# Shaping a nanobody against RsfS

The target is RsfS, a bacterial ribosomal silencing factor, and the binder is a nanobody of 116 residues.

Target sequence: MEARKKALLAARLAEERKAEDVVVLDMRKVANFCDYFVICSAASQRRAAAIAELIEETFDQHGLVLKSVEGKREGVWILLDYSDIVIHIFFKDVRDYYSLDRLWADAKKVNVRGSRKTTPVTP

Starting nanobody: QLQLVESGGGLVQAGGSMRLSCAASGTIANRAIGWHRQAPGKQRELVAKILRSLGNYDDSVKGRFTISRDNTKNTVYLQMNSLKVEDTAVYYCAAFDNDLGEFAYWGQGTQVTVSS

Predicted starting complex, target first:
């Protein structure tokens, strides 16, 4: 499966499990360890773990290999490393504190909701 | 306030290896840490940064340098292999300040000199 399709699938699964502020970043011109970030927030630490579990289960069914996982026990900041994509699931209280979009400010956002201009575009 | 101290610099022959350490006074587990260098007469440049397990490298050092961390020691490392004379610089570590959107909390620096 192409990296962009994996990232969009992960974003859709996060939304299905009630993730908030779901963003996909094109990392290909700003990083040399992956092609895409998927970043989302969860209303609780338990919700964060549930989002991670849905993504892992679905990706396993597609034969996608998890390279590493960090932070899953705590559910504060879960990192799922699928090599060409990296998925970040934050407990919402810490999302803005870590400011991944500030650290990676040059990454372009990928449209996850379609092409209509009536959907707000967050910078 | 977070304080960072570099160590491990010195003189090394071209083609050689060296490992730098950056010890922090507090937890850095979820903080981005960058290794920077400043050669004589040049501006300071970021050569590698790490956040969690994710390391990113400037093209000039990719494949030769490896950034890593040990959170139990609050320490970040820069393993430098296949060193070149142009790698000669003072090396600094710094932590990313999320509010400022830039690296801050600079250490004092450690000299790396690569001789031909």
């Amino acid at each position: 499966m192409e990296a962009r399709k994996k990232a969009l699938l992960a974003a859709r699964l996060a939304e299905e499990r009630k993730a908030e502020d779901v963003v996909v970043l094109d990392m290909r011109k700003v990083a040399n360890f992956c092609d895409y970030f998927v970043i989302c927030s969860a209303a609780s630490q338990r919700r964060a773990a549930a989002i991670a579990e849905l993504i892992e289960e679905t990706f396993d069914q597609h034969g996608l290999v998890l390279k590493s996982v960090e932070g899953k026990r705590e559910g504060v900041w879960i990192l799922l490393d699928y090599s060409d994509i990296v998925i970040h699931i934050f407990f919402k209280d810490v999302r803005d504190y870590y400011s991944l979009d500030r650290l990676w400010a040059d990454a372009k956002k990928v449209n996850v909701r379609g092409s209509r201009k009536t959907t707000p575009v967050t910078p | 306030q977070l304080q960072l101290v570099e160590s491990g610099g010195g003189l090394v022959q071209a083609g050689g290896s060296m490992r730098l350490s950056c010890a922090a006074s507090g937890t850095i587990a979820n903080r981005a840490i960058g290794w920077h260098r400043q050669a004589p007469g040049k501006q300071r440049e970021l050569v590698a940064k790490i956040l969690r397990s994710l390391g990113n490298y400037d093209d000039s050092v990719k494949g030769r340098f490896t950034i890593s961390r040990d959170n139990t020691k609050n320490t970040v490392y820069l393993q430098m292999n296949s060193l070149k004379v142009e790698d000669t610089a003072v090396y600094y570590c710094a932590a990313f300040d999320n509010d400022l959107g830039e690296f801050a909390y600079w250490g004092q620096g450690t000299q790396v000199t690569v001789s031909s």

The site on RsfS spans strands (including F37, E70, W77, L79 and V86), loops (including A31, N32 and F33) and a partly helical stretch from Y97 to W104. Numbering runs sequentially along each chain, without an antibody scheme.

All structures and outcomes here are computed predictions, not experimental findings. Each step changes the running best, initially the starting nanobody, and only improvements are carried forward.

## Step 1: L54W

Q: If the L54W variant were built, would it beat the running best at binding RsfS?

A: Probably not; it is predicted to fall far short. Binder L54, in CDR2, nestles among target F33, F37, L79 and V86. With tryptophan, no reliable complex emerges, suggesting that it is too bulky for this hydrophobic patch.

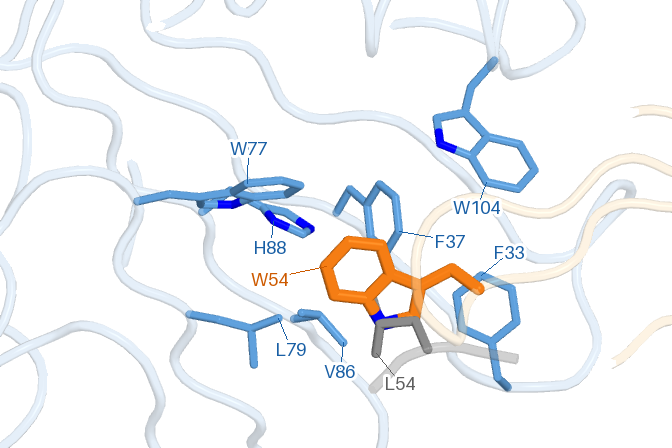
L54W, with the old side chain gray, the new one orange, and target residues including F33, F37, L79 and V86 blue. Each close-up shows one of several predicted models, with close polar atoms joined by dashes; the text goes by what most predictions agree on, which may be fewer bonds.

## Step 2: R52N

Q: How does R52N fare against the running best?

A: It is predicted to fare far worse. Binder R52, in CDR2, forms a salt bridge with target E70, hydrogen-bonds to the W77 backbone and lies against W77 and L79. The variant cannot be placed reliably, probably because asparagine lacks the reach and charge.

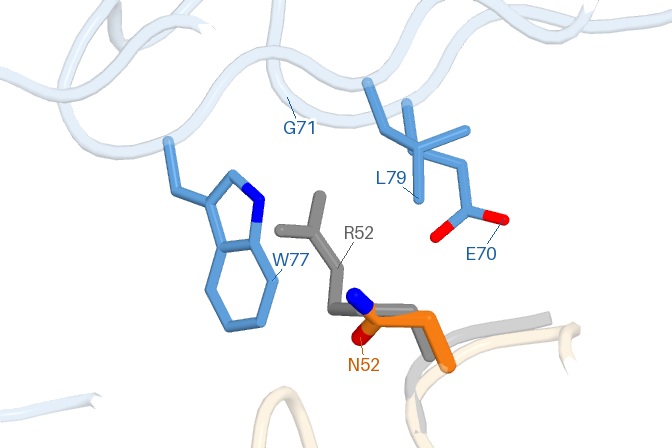
R52N beside target E70, W77 and L79.

## Step 3: L51Y+R52S+L54F

Q: What does L51Y+R52S+L54F do to affinity for the target?

A: It lowers predicted affinity. In CDR2, Y51 adds target H88 and L100 to leucine's contacts with W77 and L103, while F54 trades target F37 for D81. Binder S52 loses the salt bridge, and binder S53 and N56 lose their hydrogen bonds to target E70 and N32. These losses may outweigh gains in CDR3, including a salt bridge from D99 to target R95.

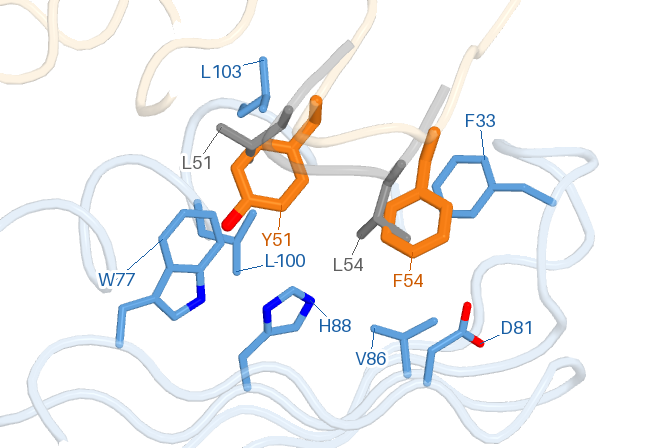
L54F and L51Y among target F33, W77, D81, H88 and L103.

## Step 4: R52L+N98P

Q: Does R52L+N98P bring stronger binding than the running best?

A: No, predicted binding weakens sharply, with no dependable arrangement. Leucine cannot pair with target E70, and proline in CDR3 removes the amide that hydrogen-bonds to the target's Y97 backbone. Either could be responsible.

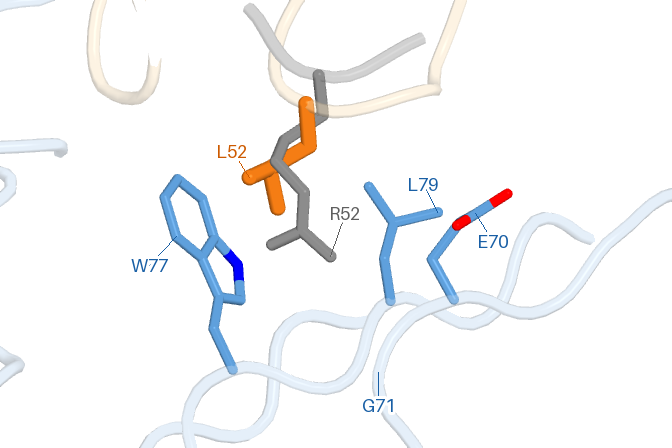
R52L near target E70, W77 and L79.

## Step 5: A32V+S53Y+L100D

Q: Is binding lost with A32V+S53Y+L100D?

A: Yes, predicted binding declines steeply, and the binder's placement becomes uncertain. Beforehand, binder A32 touches target L103, binder S53 hydrogen-bonds to target E70, and binder L100 grazes target R102. Tyrosine may crowd E70, but its effect is not isolated.

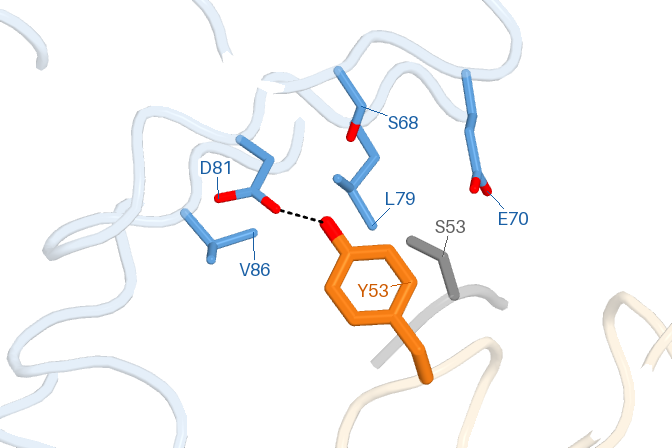
S53Y beside target S68, E70 and L79.

## Step 6: L54F+F96S

Q: If built, would L54F+F96S bind better than the running best?

A: Probably not; it is expected to fall far short, and no trustworthy complex results. Phenylalanine adds bulk where binder L54 fits, while serine removes the CDR3 ring resting on target R102 and L103. Their effects cannot be separated.

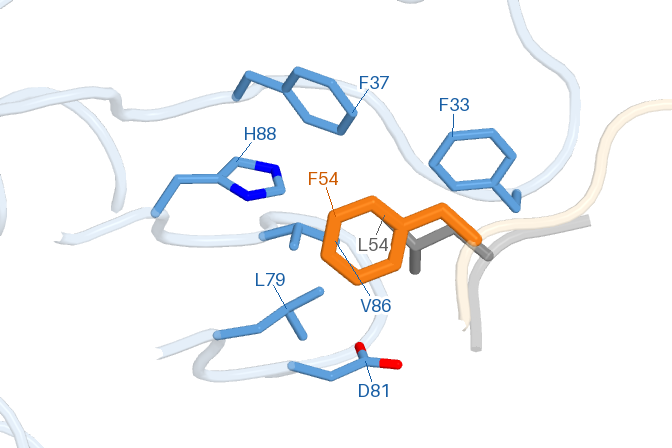
L54F, laid onto the earlier design's pose, among target F33, F37, L79 and V86.

## Step 7: N98W

Q: Briefly, how does N98W compare with the running best?

A: It fares better in the prediction and is carried forward. Binder W98 gives up the hydrogen bond to target Y97 but still touches Y97 and S99, adds Y98 and L103, and bonds to R102 through its own backbone. The broad ring probably covers more hydrophobic surface.

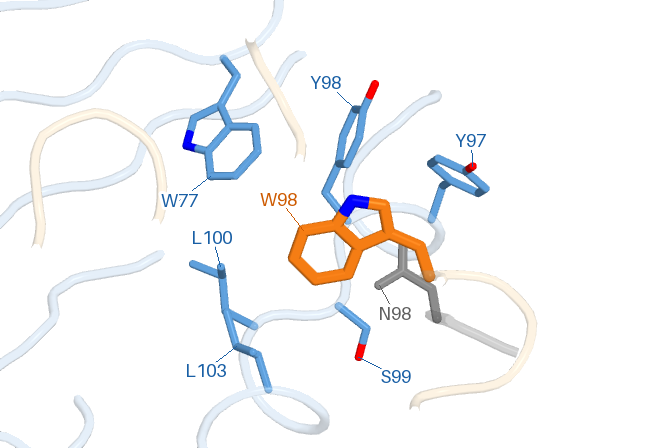
N98W beside target Y97, Y98, S99 and L103.

## Step 8: G101N

Q: What does G101N do to affinity?

A: It lowers computed affinity. In CDR3, N101 leans on target R102, which glycine only brushes. However, binder F96 loses its contact with R102, W98 its hydrogen bond there, and L51 its contact with target L103. The addition seems to unsettle the interface around it.

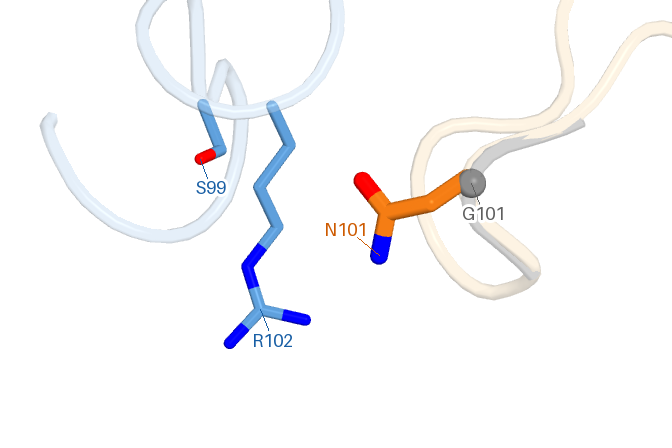
G101N near target S99 and R102.

## Step 9: W98Q

Q: Does W98Q strengthen binding over the running best?

A: No, modelled binding weakens greatly. Glutamine retains target Y97 and the backbone bond to R102 but lets go of Y98, S99 and L103. A new hydrogen bond from binder N30 to target Y98 apparently cannot replace the ring's coverage.

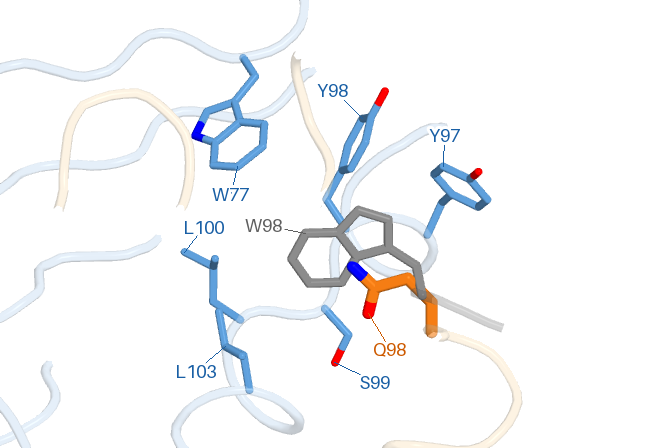
W98Q beside target Y97, Y98, S99 and L103.

## Step 10: G55T+N56V+W98H

Q: Is binding lost with G55T+N56V+W98H?

A: Yes, predicted binding drops heavily, leaving no clear binding mode. Threonine adds bulk where binder G55 skims target N32 and F33. Valine cannot make binder N56's hydrogen bond to the target's N32 backbone, and histidine offers a smaller ring than W98. Any of these may contribute.

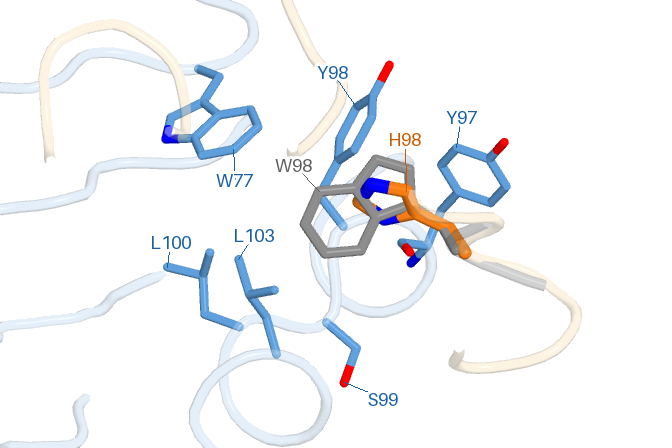
W98H, laid onto the earlier design's pose, near target Y97, Y98 and L103.

## Step 11: L54Q+Y57S

Q: Were L54Q+Y57S built, would it outdo the running best?

A: Probably not; predicted binding is far weaker. Polar Q54 keeps target F33 and V86 but loses F37 and L79, suggesting a poor match to the oily patch. Binder S57 also lacks the backbone bond that Y57 makes to target N32. Framework K62 parts from N32, and binder D99 loses its bond to target R102.

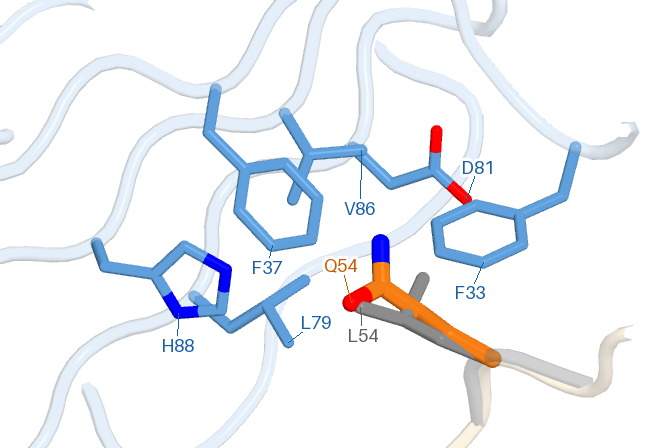
L54Q among target F33, F37, L79 and V86.

## Step 12: N56R

Q: In short, how does N56R fare against the running best?

A: Far worse, by prediction. Binder N56, in CDR2, tucks against target A31, F33 and W104 while bonding to the N32 backbone. Arginine is probably too long for this niche, and the variant has no convincing placement.

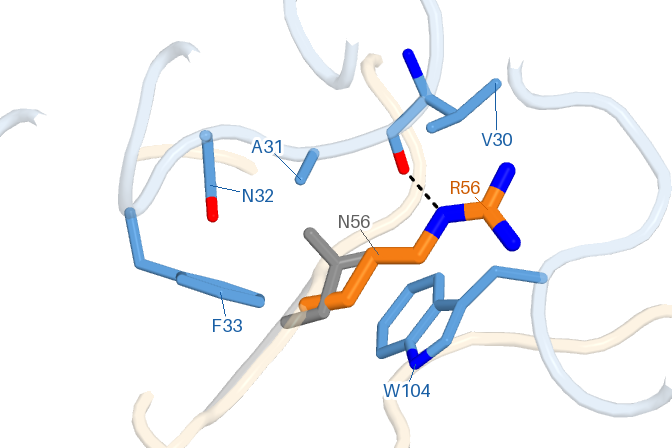
N56R beside target A31, N32, F33 and W104.

## Step 13: N30L+L51V+N56T

Q: What happens to affinity with N30L+L51V+N56T?

A: Predicted affinity falls steeply, and the complex is unresolved. In the running best, binder N30 meets target W77 and Y98, and binder L51 meets target W77 and L103. Threonine may miss the target's N32 backbone, though the other changes could matter too.

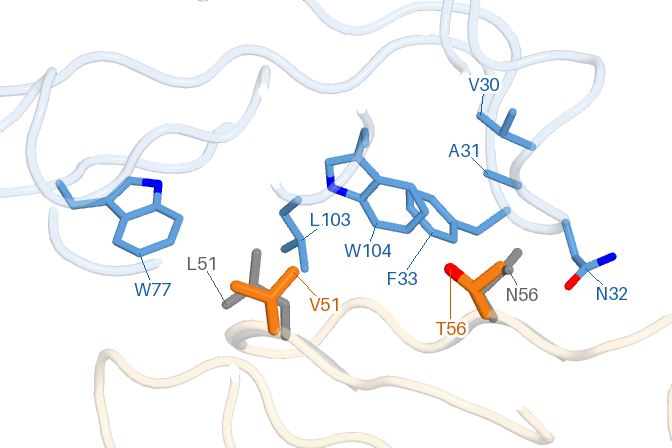
N56T and L51V near target N32, F33, W77 and L103.

## Step 14: N56A

Q: Does N56A bring stronger binding?

A: No, binding is predicted to weaken greatly. Alanine still touches target F33 and W104 but loses A31 and the hydrogen bond to N32. Binder Y57 gains contact with N32 without rescuing the design. Since alanine hardly risks crowding, asparagine's amide itself appears important.

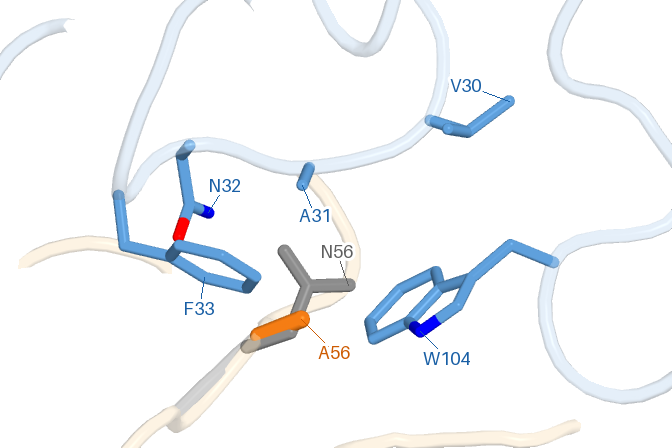
N56A beside target A31, N32, F33 and W104.

## Step 15: N30F+G101K

Q: Is binding lost with N30F+G101K?

A: Yes, modelled binding declines. In CDR1, F30 adds target V76, while binder K101 settles against target R102. Binder W98 and D99 lose their backbone bonds to R102, echoing the disturbance with G101N, so position 101 may be the cause.

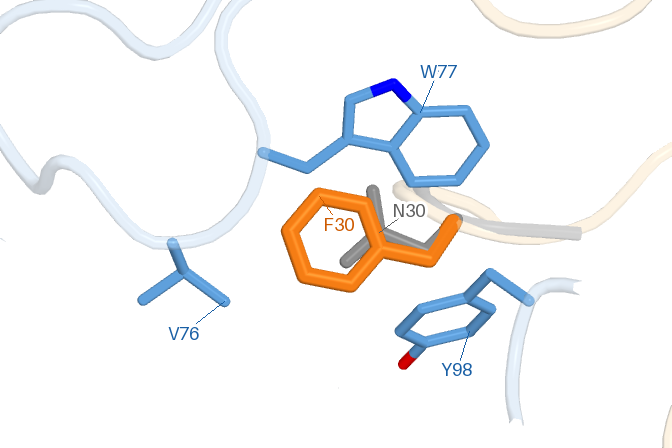
N30F near target V76, W77 and Y98.

## Step 16: W98D

Q: If W98D were built, would it beat the running best?

A: Probably not; it is predicted to fall short. Aspartate hydrogen-bonds with target S99 and touches Y98, but loses Y97, L103 and the bond to R102. The new bonds may explain why it costs less than glutamine.

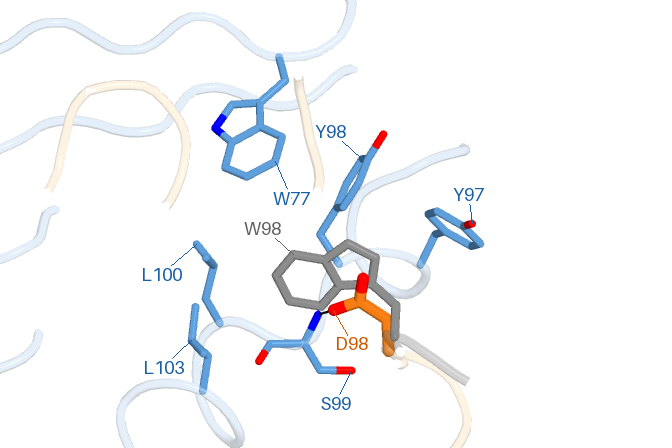
W98D beside target Y97, Y98, S99 and L103.

## Step 17: F96H+G101N

Q: How does F96H+G101N fare?

A: It is predicted to fare better, and both changes join the running best. Binder H96 keeps target L103 but leaves R102, which binder N101 now contacts, and binder W98 reaches target W77. Meanwhile, binder A32 and L51 lose touch with L103, and K49 loses its hydrogen bond there. As G101N alone is unfavorable, histidine may make room for it, but F96H is never tested alone.

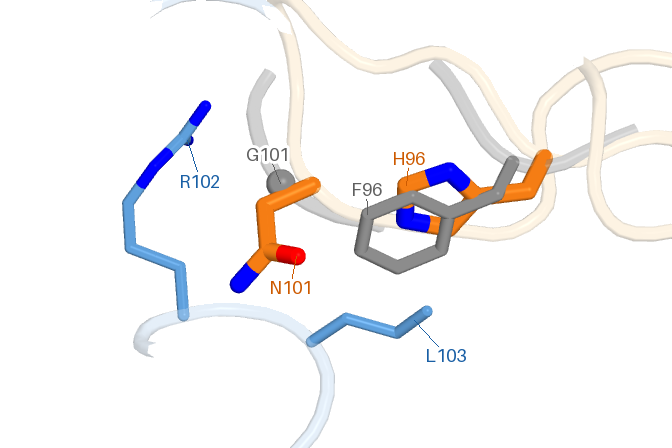
F96H and G101N beside target R102 and L103.

## Step 18: A32V+D99S+L100K

Q: What does A32V+D99S+L100K do to affinity?

A: It raises predicted affinity, and all three changes are kept. In CDR1, the larger V32 restores contact with target L103. Binder S99, like aspartate, only brushes target Y97 and R102, and binder position 100 has no lasting contact before or after. Valine may supply the gain, though the more positive charge could contribute. Its presence in step 5 shows that it guarantees nothing.

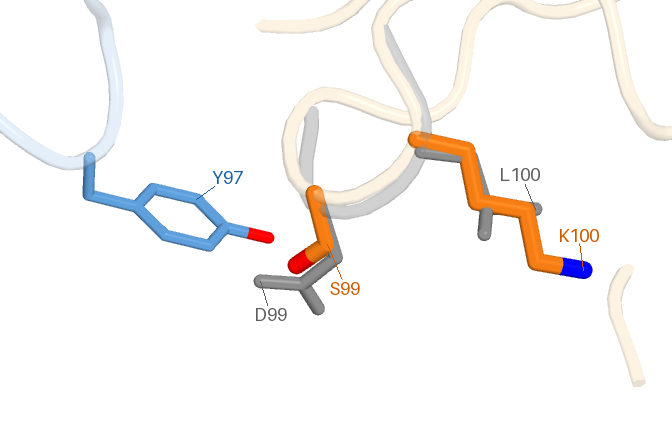
D99S and L100K near target Y97.

## Step 19: L51Y

Q: Does L51Y bring stronger binding than the running best?

A: No, computed binding weakens sharply. Tyrosine keeps leucine's contact with target W77 and adds F37, H88 and W104, but binder L54 loses F37. The ring may intrude on space that L54 fills better.

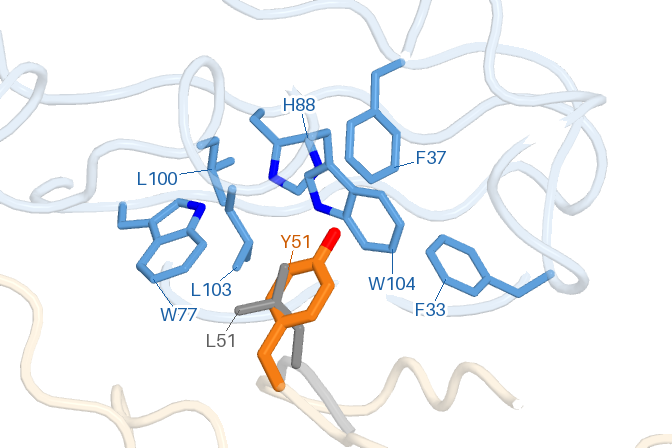
L51Y among target F37, W77, H88 and W104.

## The final design

The overall best carries A32V+F96H+N98W+D99S+L100K+G101N, from steps 7, 17 and 18. It is predicted to bind far better than the starting nanobody, with a confidently modelled interface.

Final nanobody: QLQLVESGGGLVQAGGSMRLSCAASGTIANRVIGWHRQAPGKQRELVAKILRSLGNYDDSVKGRFTISRDNTKNTVYLQMNSLKVEDTAVYYCAAHDWSKNEFAYWGQGTQVTVSS

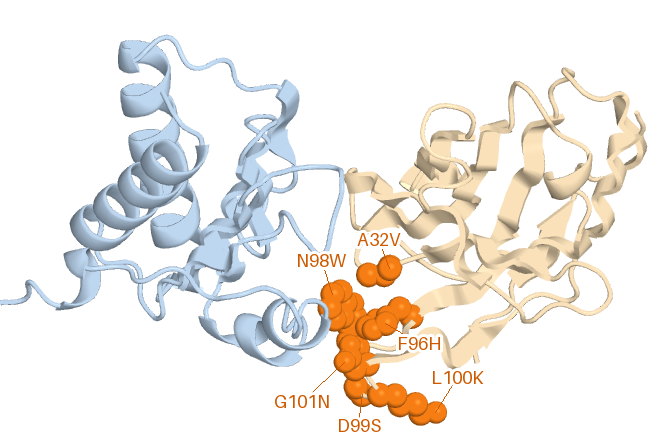
The final complex, with RsfS pale blue, the nanobody pale orange and the changed side chains as orange spheres.

## What RsfS wants from a binder

The predictions favor an intact CDR2. Binder position 52 suits a long, positive arginine facing target E70, supported by a small hydrogen-bonding serine at 53. Binder positions 51 and 54 suit medium hydrophobic side chains, with leucine against target W77 and the F33, F37, L79 and V86 patch. Binder position 56 suits asparagine, whose amide reaches the target's N32 backbone.

Around target Y97 to L103, the predictions favor a broad tryptophan at binder position 98. They also favor binder H96 together with N101, and V32 together with S99 and K100, each supported only as a group.

They argue against aromatic bulk at binder positions 51 and 54, replacing R52 or N56, shrinking W98, and enlarging position 101 while F96 remains. A new contact is best judged alongside whatever it displaces.